Interviewer: What is the starting design, and how does it sit? I have an antibody Fv against an N-acetylmuramoyl-L-alanine amidase family protein from Clostridium butyricum.

Target: MKTGWHKDSDGKWYSLSQNGAMRTGWFRDNNEKWYLLNNSGAMVTGWIQNGNKWYYLNYDGSMAVDTTVNGYYVNKSGEWE

Starting Fv: VH: EVQLQESGPGLVKPSETLSLTCTVSGFSLTSYSVSWVRQPPGKGLEWLGVMYYDGNTLYNSVFKSRLTISKDNSKNQVSLKLSSVTAADTAVYYCARLPRDTGVMDYWGQGTLVTVSS VL: DIVLTQSPDSLAVSLGERATINCRASESVSKSSRNYLHWFQQKPGQPPKLLIYRGSTRASGIPDRFSGSGSRTDFTLTISSLQAEDVAVYYCHQHNPGSRTFGGGTKVEIK

Structure prediction before any mutation:
């Protein structure tokens, strides 16, 4: 039974719970960083719009916080402001 | 001194893949992003896409299905591939640097003309 | 994608006179008092050169006769006293997190 982060043959990252269930949606890992898994369970990277708010997922999948990404400031909650 | 230099074949046949390399110096590709922009002869500027400092890419939706941007940080190179080209892809192709703090294309290469012709 | 419409397409201005170029965005390019709208100058045979960024800040080495103003959807580039070396095509450029686009350009000539 696989748990934790796994890169599948499709080249995409997935996260599995202790019970082997595939995670979807927003997820805060043990490193205290936020990640986003889409409806198919694949890890999201890059800019994403959720409602009227924008977030940046770094190339490693972690949400950028309190930093500037190519001219866009994202606050401590990861929101572009 | 910050420099960007585009290179690649000046002539590409229709239906083939256009491949260009942007070689950079004076900055690190892990600290700065690089955009590709093109300009058909006598026409305006078209943004194609950007390779982010962290490895993420963002593509112009018009070109997304045909466009791949990649990089090799150790070689200071950012590559552009545009598949299935037609005469409409004839243009001067530029690469430009984007600082993390502004996101503004502050330094540009001199450009390289690519002609799509049989 | 955000469409940028520049006006006029071209203009001819006498030396020493004011040139005014407008850029209109189909959606706001402003967030929290920051403008994500920039101006580039392209002289014949040269790559584009950054002129004004974030609506109103002059890039390093740009003369103070160049100024930018505006917010949200309406932006203006002004050359207060046109010089011969200002003959060029001027482009506005926007970036939001999801896209980057250019306006169609405005050609400025000596009258």
């Amino acid at each position: 039974m696989k748990t934790g982060w796994h890169k599948d043959s499709d080249g995409k990252w997935y996260s599995l719970s202790q019970n082997g269930a595939m995670r979807t949606g927003w997820f805060r890992d043990n490193n205290e960083k936020w990640y986003l898994l889409n409806n198919s369970g694949a890890m999201v990277t890059g800019w994403i719009q959720n409602g009227n708010k924008w977030y940046y997922l770094n190339y490693d999948g972690s949400m950028a916080v309190d930093t500037t990404v190519n001219g866009y400031y994202v606050n401590k909650s990861g929101e572009w402001e | 001194e910050v420099q960007l230099q585009e290179s690649g074949p000046g002539l590409v046949k229709p239906s083939e893949t256009l491949s260009l390399t942007c070689t950079v110096s004076g900055f690190s590709l892990t600290s700065y992003s690089v955009s590709w922009v093109r300009q058909p002869p006598g026409k305006g500027l078209e943004w194609l896409g950007v390779m982010y400092y962290d490895g993420n890419t963002l593509y112009n939706s018009v070109f997304k299905s045909r466009l791949t941007i990649s990089k090799d940080n150790s070689k200071n190179q950012v590559s552009l591939k545009l598949s299935s080209v037609t005469a409409a892809d004839t243009a001067v192709y530029y690469c430009a640097r984007l600082p993390r703090d502004t996101g503004v294309m502050d330094y540009w290469g001199q450009g390289t003309l690519v002609t799509v012709s049989s | 994608d955000i469409v940028l419409t520049q006006s006029p397409d071209s203009l001819a201005v006498s030396l020493g006179e004011r040139a005014t170029i407008n850029c209109r965005a189909s959606e706001s390019v402003s967030k929290s008092s920051r403008n994500y709208l920039h101006w580039f100058q392209q002289k014949p045979g040269q790559p584009p050169k950054l002129l004004i960024y974030r609506g109103s800040t002059r890039a390093s080495g740009i003369p103070d006769r160049f100024s930018g103003s505006g917010s949200r959807t309406d932006f203006t580039l002004t050359i207060s006293s046109l010089q011969a070396e200002d003959v060029a095509v001027y482009y506005c450029h926007q970036h939001n997190p999801g896209s980057r686009t250019f306006g169609g350009g405005t050609k400025v000539e000596i009258k």

Designer: Every structure and binding outcome here is computed, not measured. H: and L: mark the antibody's heavy and light chains, each numbered sequentially; target residues have no prefix.

CDR-H2 lies against Trp47, Tyr56 and Tyr59, while H:Ser33 and H:Arg100 hydrogen-bond to the loop around Asn70. The light chain covers an aromatic patch, with L:Pro97 against Trp47, Trp54, Tyr72 and Trp80. This is our first template, the best design so far, against which a variant is judged.

Interviewer: Describe the change in predicted affinity from H:Y53F.

Designer: Predicted affinity falls. This CDR-H2 ring rests against Val69 and Asn70 with or without its hydroxyl, so the contacts don't explain the loss.

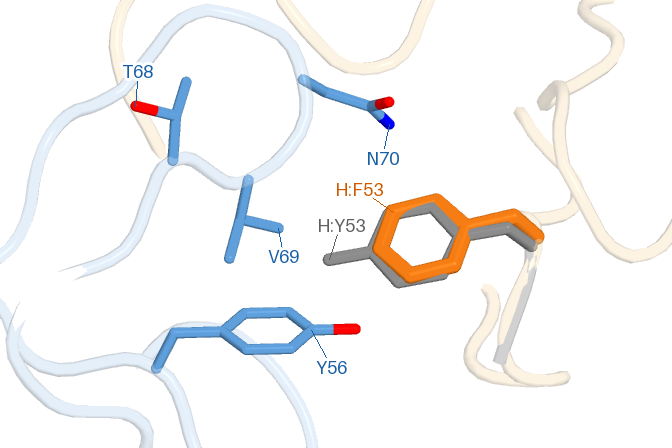
H:Y53F, with the old side chain gray, the new one orange, and target residues Tyr56, Thr68, Val69 and Asn70 blue. Each close-up shows one of several predicted models, with close polar atoms joined by dashes; the description keeps to bonds found in a majority of the models.

Interviewer: A colleague wonders how H:Y52E/H:T102S compares with the template. Your opinion?

Designer: It is predicted to bind more poorly. H:Tyr52 hydrogen-bonds to Trp47 and nestles among Trp47, Tyr56, Val69 and Asn70; glutamate offers only a hydrogen bond to Asn70. H:102 in CDR-H3 just grazes the target either way, so the missing ring is the likelier cause.

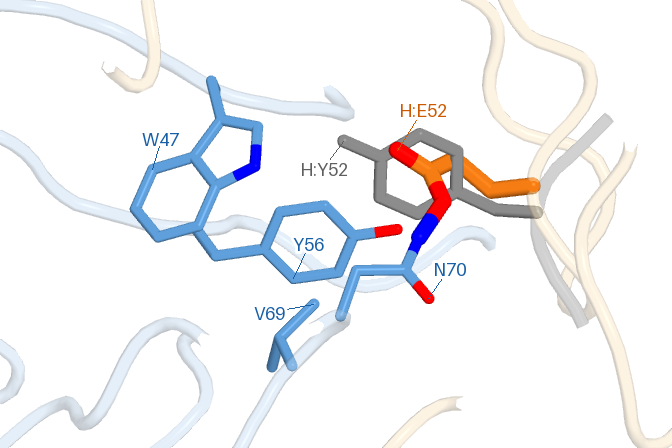
H:Y52E beside target Trp47, Tyr56, Val69 and Asn70.

Interviewer: Gain, loss or no change from H:R100S/L:H95I?

Designer: A predicted loss. Serine keeps the CDR-H3 backbone bonds but drops arginine's hydrogen bonds to Thr67 and the Thr68 backbone. In CDR-L3, isoleucine still meets Tyr72 but lacks histidine's side-chain hydrogen bond, and L:Asn96 loses its bond to Tyr72 too. Either swap could be responsible.

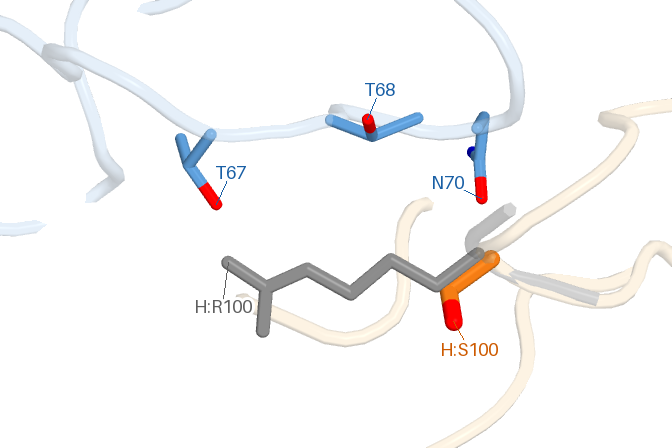
H:R100S beside target Thr67, Thr68 and Asn70.

Interviewer: With H:R100T/H:G103T, is binding lost, kept or gained?

Designer: Modelled binding declines. Of arginine's bonds, H:Thr100 retains only the backbone link to Gly71. H:Thr103 presses on Asn70, which glycine only brushes, while H:Ser33 loses its bond to Asn70 and H:Tyr52 lets go of Trp47. Added bulk may disturb neighbouring loops.

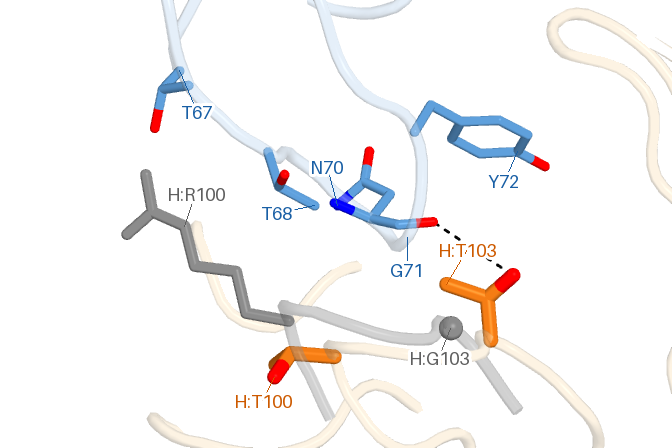
H:R100T/H:G103T beside target Thr67, Thr68, Asn70, Gly71 and Tyr72.

Interviewer: How's binding affected by H:S33H/H:G103L?

Designer: Very negatively, in the prediction. Small residues beside Asn70, in CDR-H1 and CDR-H3, both become bulky. Crowding is plausible, but the variant cannot be placed reliably, so its contacts are unknown.

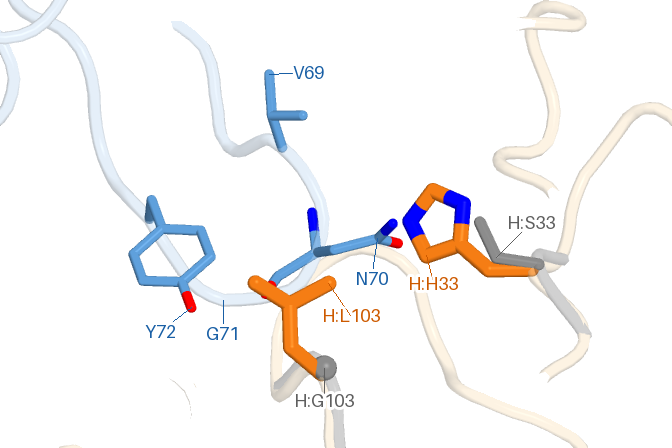
H:S33H/H:G103L laid onto the template's pose, beside target Val69, Asn70, Gly71 and Tyr72.

Interviewer: Indicate whether L:N96D raises, lowers or preserves binding.

Designer: It sharply lowers predicted binding. The backbone hydrogen bond to Tyr72 disappears, and aspartate merely skims Trp54, Tyr72 and Trp80. A negative charge may be poorly tolerated beside these rings.

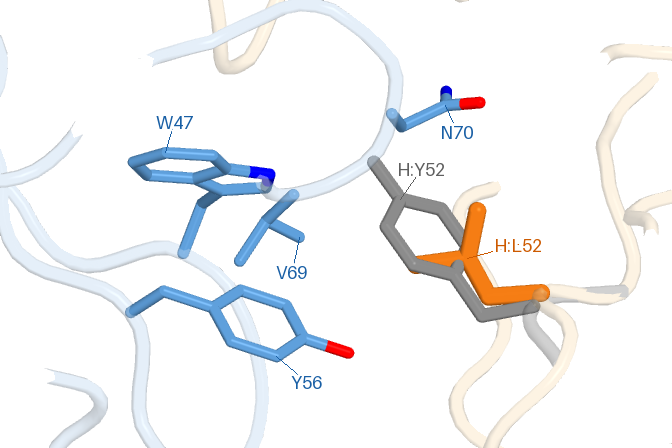
H:Y52L beside target Trp47, Tyr56, Val69 and Asn70.

Interviewer: Step back to the variant just before that one. Does H:Y52L raise, lower or preserve binding?

Designer: It lowers predicted binding. Leucine reaches Tyr56 and Asn70 but gives up tyrosine's contacts with Trp47 and Val69, and H:Tyr53 slips off Asn70. Hydrophobicity alone seems unable to replace the ring and hydroxyl. Neither this swap nor L:N96D is kept.

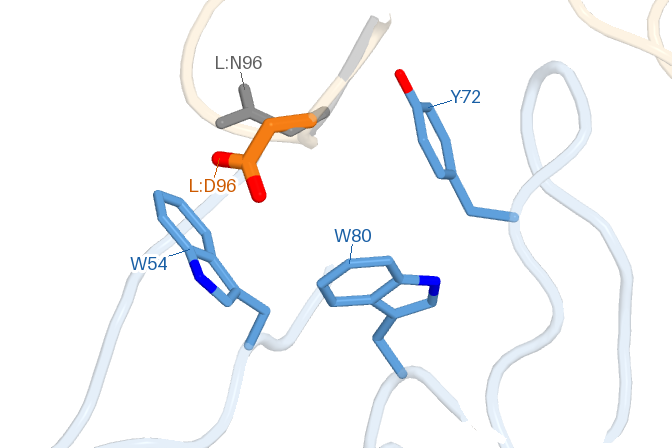
L:N96D beside target Trp54, Tyr72 and Trp80.

Interviewer: My colleague asks whether L:R54N/L:G98K binds better or worse. Your view?

Designer: It is predicted to bind more strongly, and becomes the template. In CDR-L3, glycine hardly reaches Trp54, whereas lysine lies against Trp47 and Trp54. Its long, positively charged side chain plausibly suits electron-rich tryptophan rings. The CDR-L2 swap removes a faint contact with Gly71, and L:Arg34 loses its bond to the Glu81 backbone. Neither swap is tested alone, so the credit stays uncertain.

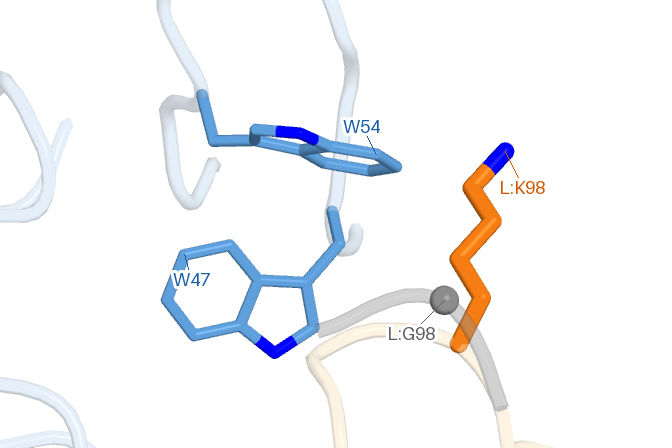
L:G98K beside target Trp47 and Trp54.

Interviewer: Gain, loss or no change from L:P97K?

Designer: A computed loss. Lysine touches the same aromatic residues as proline, but L:Tyr36 loses Trp80, and L:His95 trades its hydrogen bond to Tyr72 for one to the Asn70 backbone. Proline's rigidity may keep its neighbours aligned.

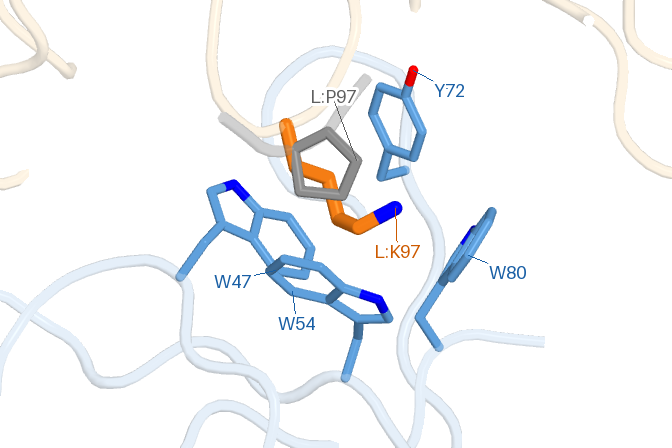
L:P97K beside target Trp47, Trp54, Tyr72 and Trp80.

Interviewer: With H:S33L/H:L98H, is binding lost, kept or gained?

Designer: Predicted binding declines steeply. H:Leu33 replaces serine's hydrogen bond to Asn70 with packing. H:His98 in CDR-H3 turns a glancing contact with Asn70 into a hydrogen bond, yet H:Tyr53 comes away from Val69 and Asn70. Space here again appears limited.

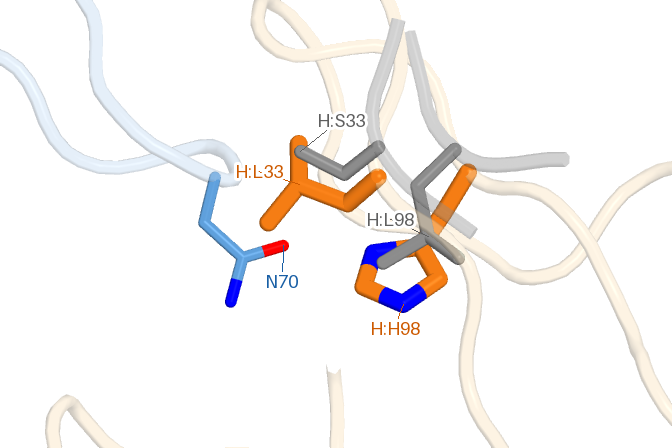
H:S33L/H:L98H beside target Asn70.

Interviewer: How's binding affected by H:P99R?

Designer: Positively, by prediction, so the swap joins the template. Proline grazes Asn70, and arginine makes no lasting target contact. H:Leu98 now settles against Asn70, while H:Arg100 loses its bonds to Thr67 and the Asn70 backbone. Removing proline may let CDR-H3 relax, though the contacts don't clearly explain the gain.

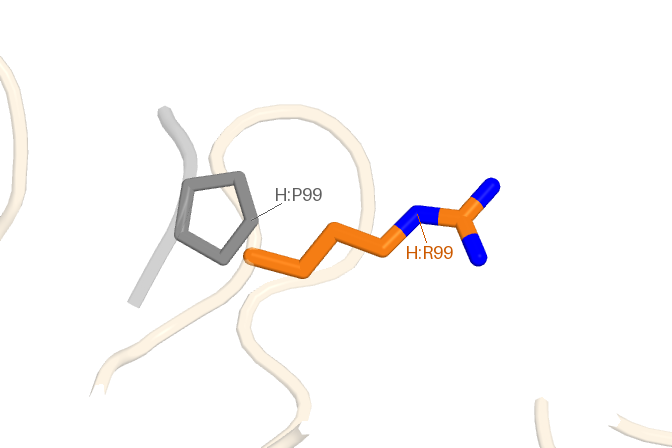
H:P99R, with no target residue close enough to be drawn.

Interviewer: Describe the change in predicted affinity from H:G103Q.

Designer: Predicted affinity falls a long way. Unlike glycine, glutamine pushes against Asn70, Gly71 and Tyr72, and the antibody shifts. The light chain gains contacts with Asn52, Trp54 and Trp80, but H:Ser33 loses its bond to Asn70 and H:Tyr52 loses Trp47. This lone swap suggests H:103 needs to stay small.

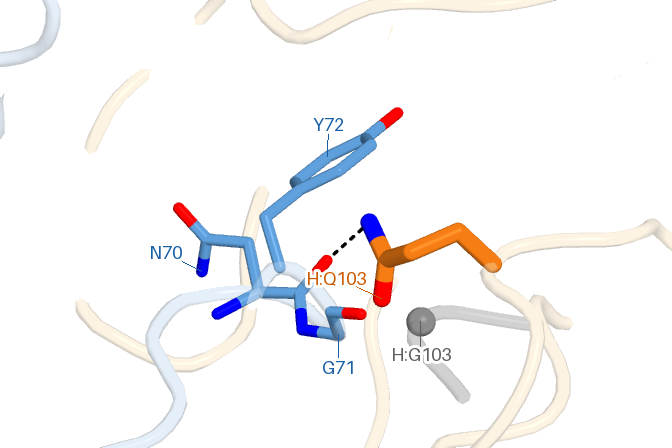
H:G103Q beside target Asn70, Gly71 and Tyr72.

Interviewer: Does H:D54L/H:N56S raise, lower or preserve binding?

Designer: It greatly lowers expected binding. In the template, both CDR-H2 residues hydrogen-bond to Tyr56 and lean on Tyr59. H:Asp54 also bonds to the Tyr59 backbone, and H:Asn56 to Thr45 and the Leu57 backbone. Nonpolar leucine and shorter serine probably break that network, but there is no trustworthy pose to confirm it.

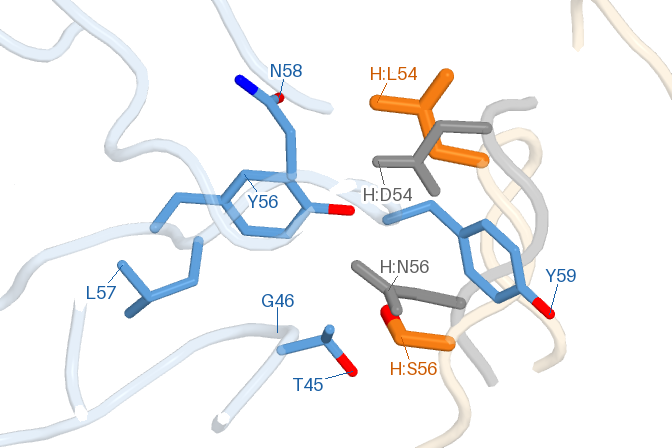
H:D54L/H:N56S beside target Thr45, Tyr56, Leu57 and Tyr59.

Interviewer: What should I tell my colleague about H:D54E/H:D101Y?

Designer: That it is predicted to bind far more poorly. Glutamate keeps aspartate's hydrogen bonds but no longer rests against Tyr59. In CDR-H3, tyrosine leans on Thr68, which aspartate only brushes, and H:Tyr53 loses Val69. Extra length or bulk at either site could be to blame.

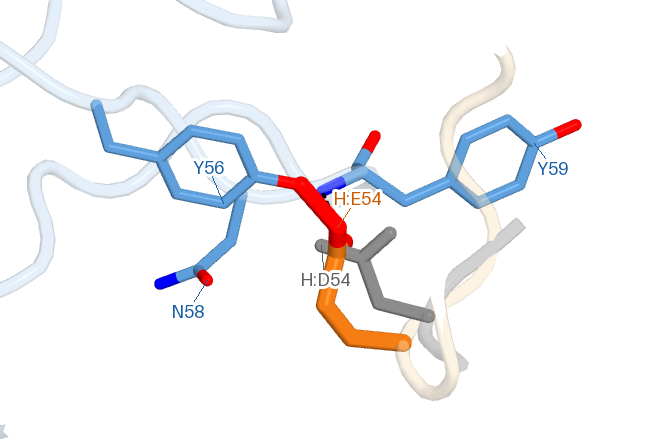
H:D54E beside target Tyr56, Asn58 and Tyr59.

Interviewer: Gain, loss or no change from L:R34K/L:Y36L?

Designer: A modelled loss. In CDR-L1, L:34 scarcely meets Gly71 either way. Leucine keeps tyrosine's packing against Tyr72 and Trp80 but loses its hydrogen bonds to Trp80 and the Gly71 backbone, the likelier cost.

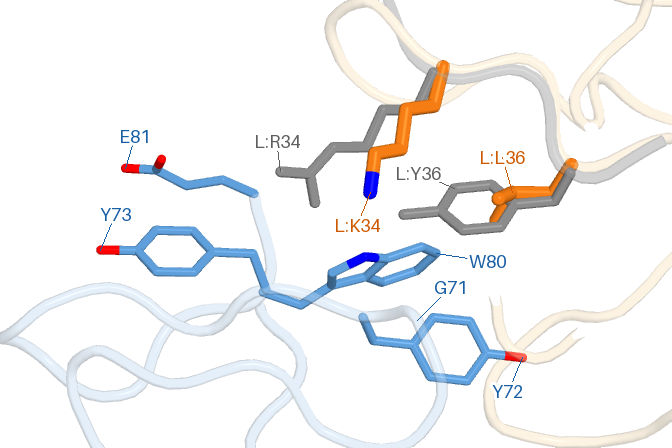
L:R34K/L:Y36L beside target Gly71, Tyr72, Trp80 and Glu81.

Interviewer: Which design comes out best?

Designer: The one carrying H:P99R/L:R54N/L:G98K. It is predicted to bind far better than the start, with a confidently modelled interface in which L:Lys98 also hydrogen-bonds to the Trp47 backbone.

Final Fv: VH: EVQLQESGPGLVKPSETLSLTCTVSGFSLTSYSVSWVRQPPGKGLEWLGVMYYDGNTLYNSVFKSRLTISKDNSKNQVSLKLSSVTAADTAVYYCARLRRDTGVMDYWGQGTLVTVSS VL: DIVLTQSPDSLAVSLGERATINCRASESVSKSSRNYLHWFQQKPGQPPKLLIYNGSTRASGIPDRFSGSGSRTDFTLTISSLQAEDVAVYYCHQHNPKSRTFGGGTKVEIK

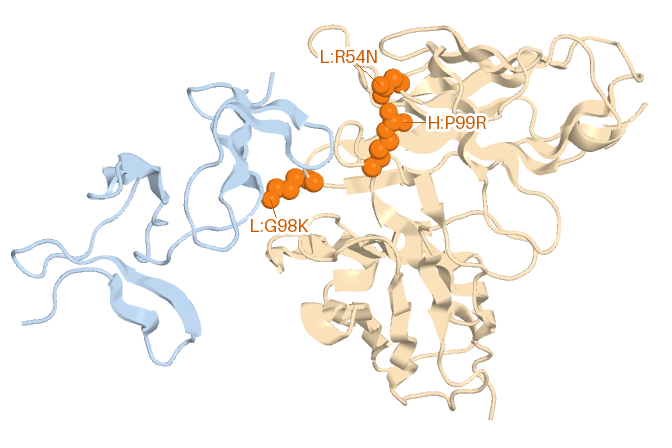
The final complex, with the target pale blue, the binder pale orange and the side chains that differ from the start as orange spheres.

Interviewer: What does this target want from a binder?

Designer: The predictions favor tyrosines that both pack and hydrogen-bond at H:52 and L:36, and short polar side chains, H:Asp54 and H:Asn56, beside Tyr56 and Tyr59. Over the aromatic patch they favor L:His95, neutral L:Asn96, rigid L:Pro97 and long, cationic L:Lys98, the last in company with L:Asn54. Around Asn70, they prefer small H:Ser33 and H:Gly103, tyrosine at H:53, and arginine over proline at H:99. They argue against crowding that loop, placing a negative charge at L:96, and giving up the tyrosines' hydrogen bonds for packing alone.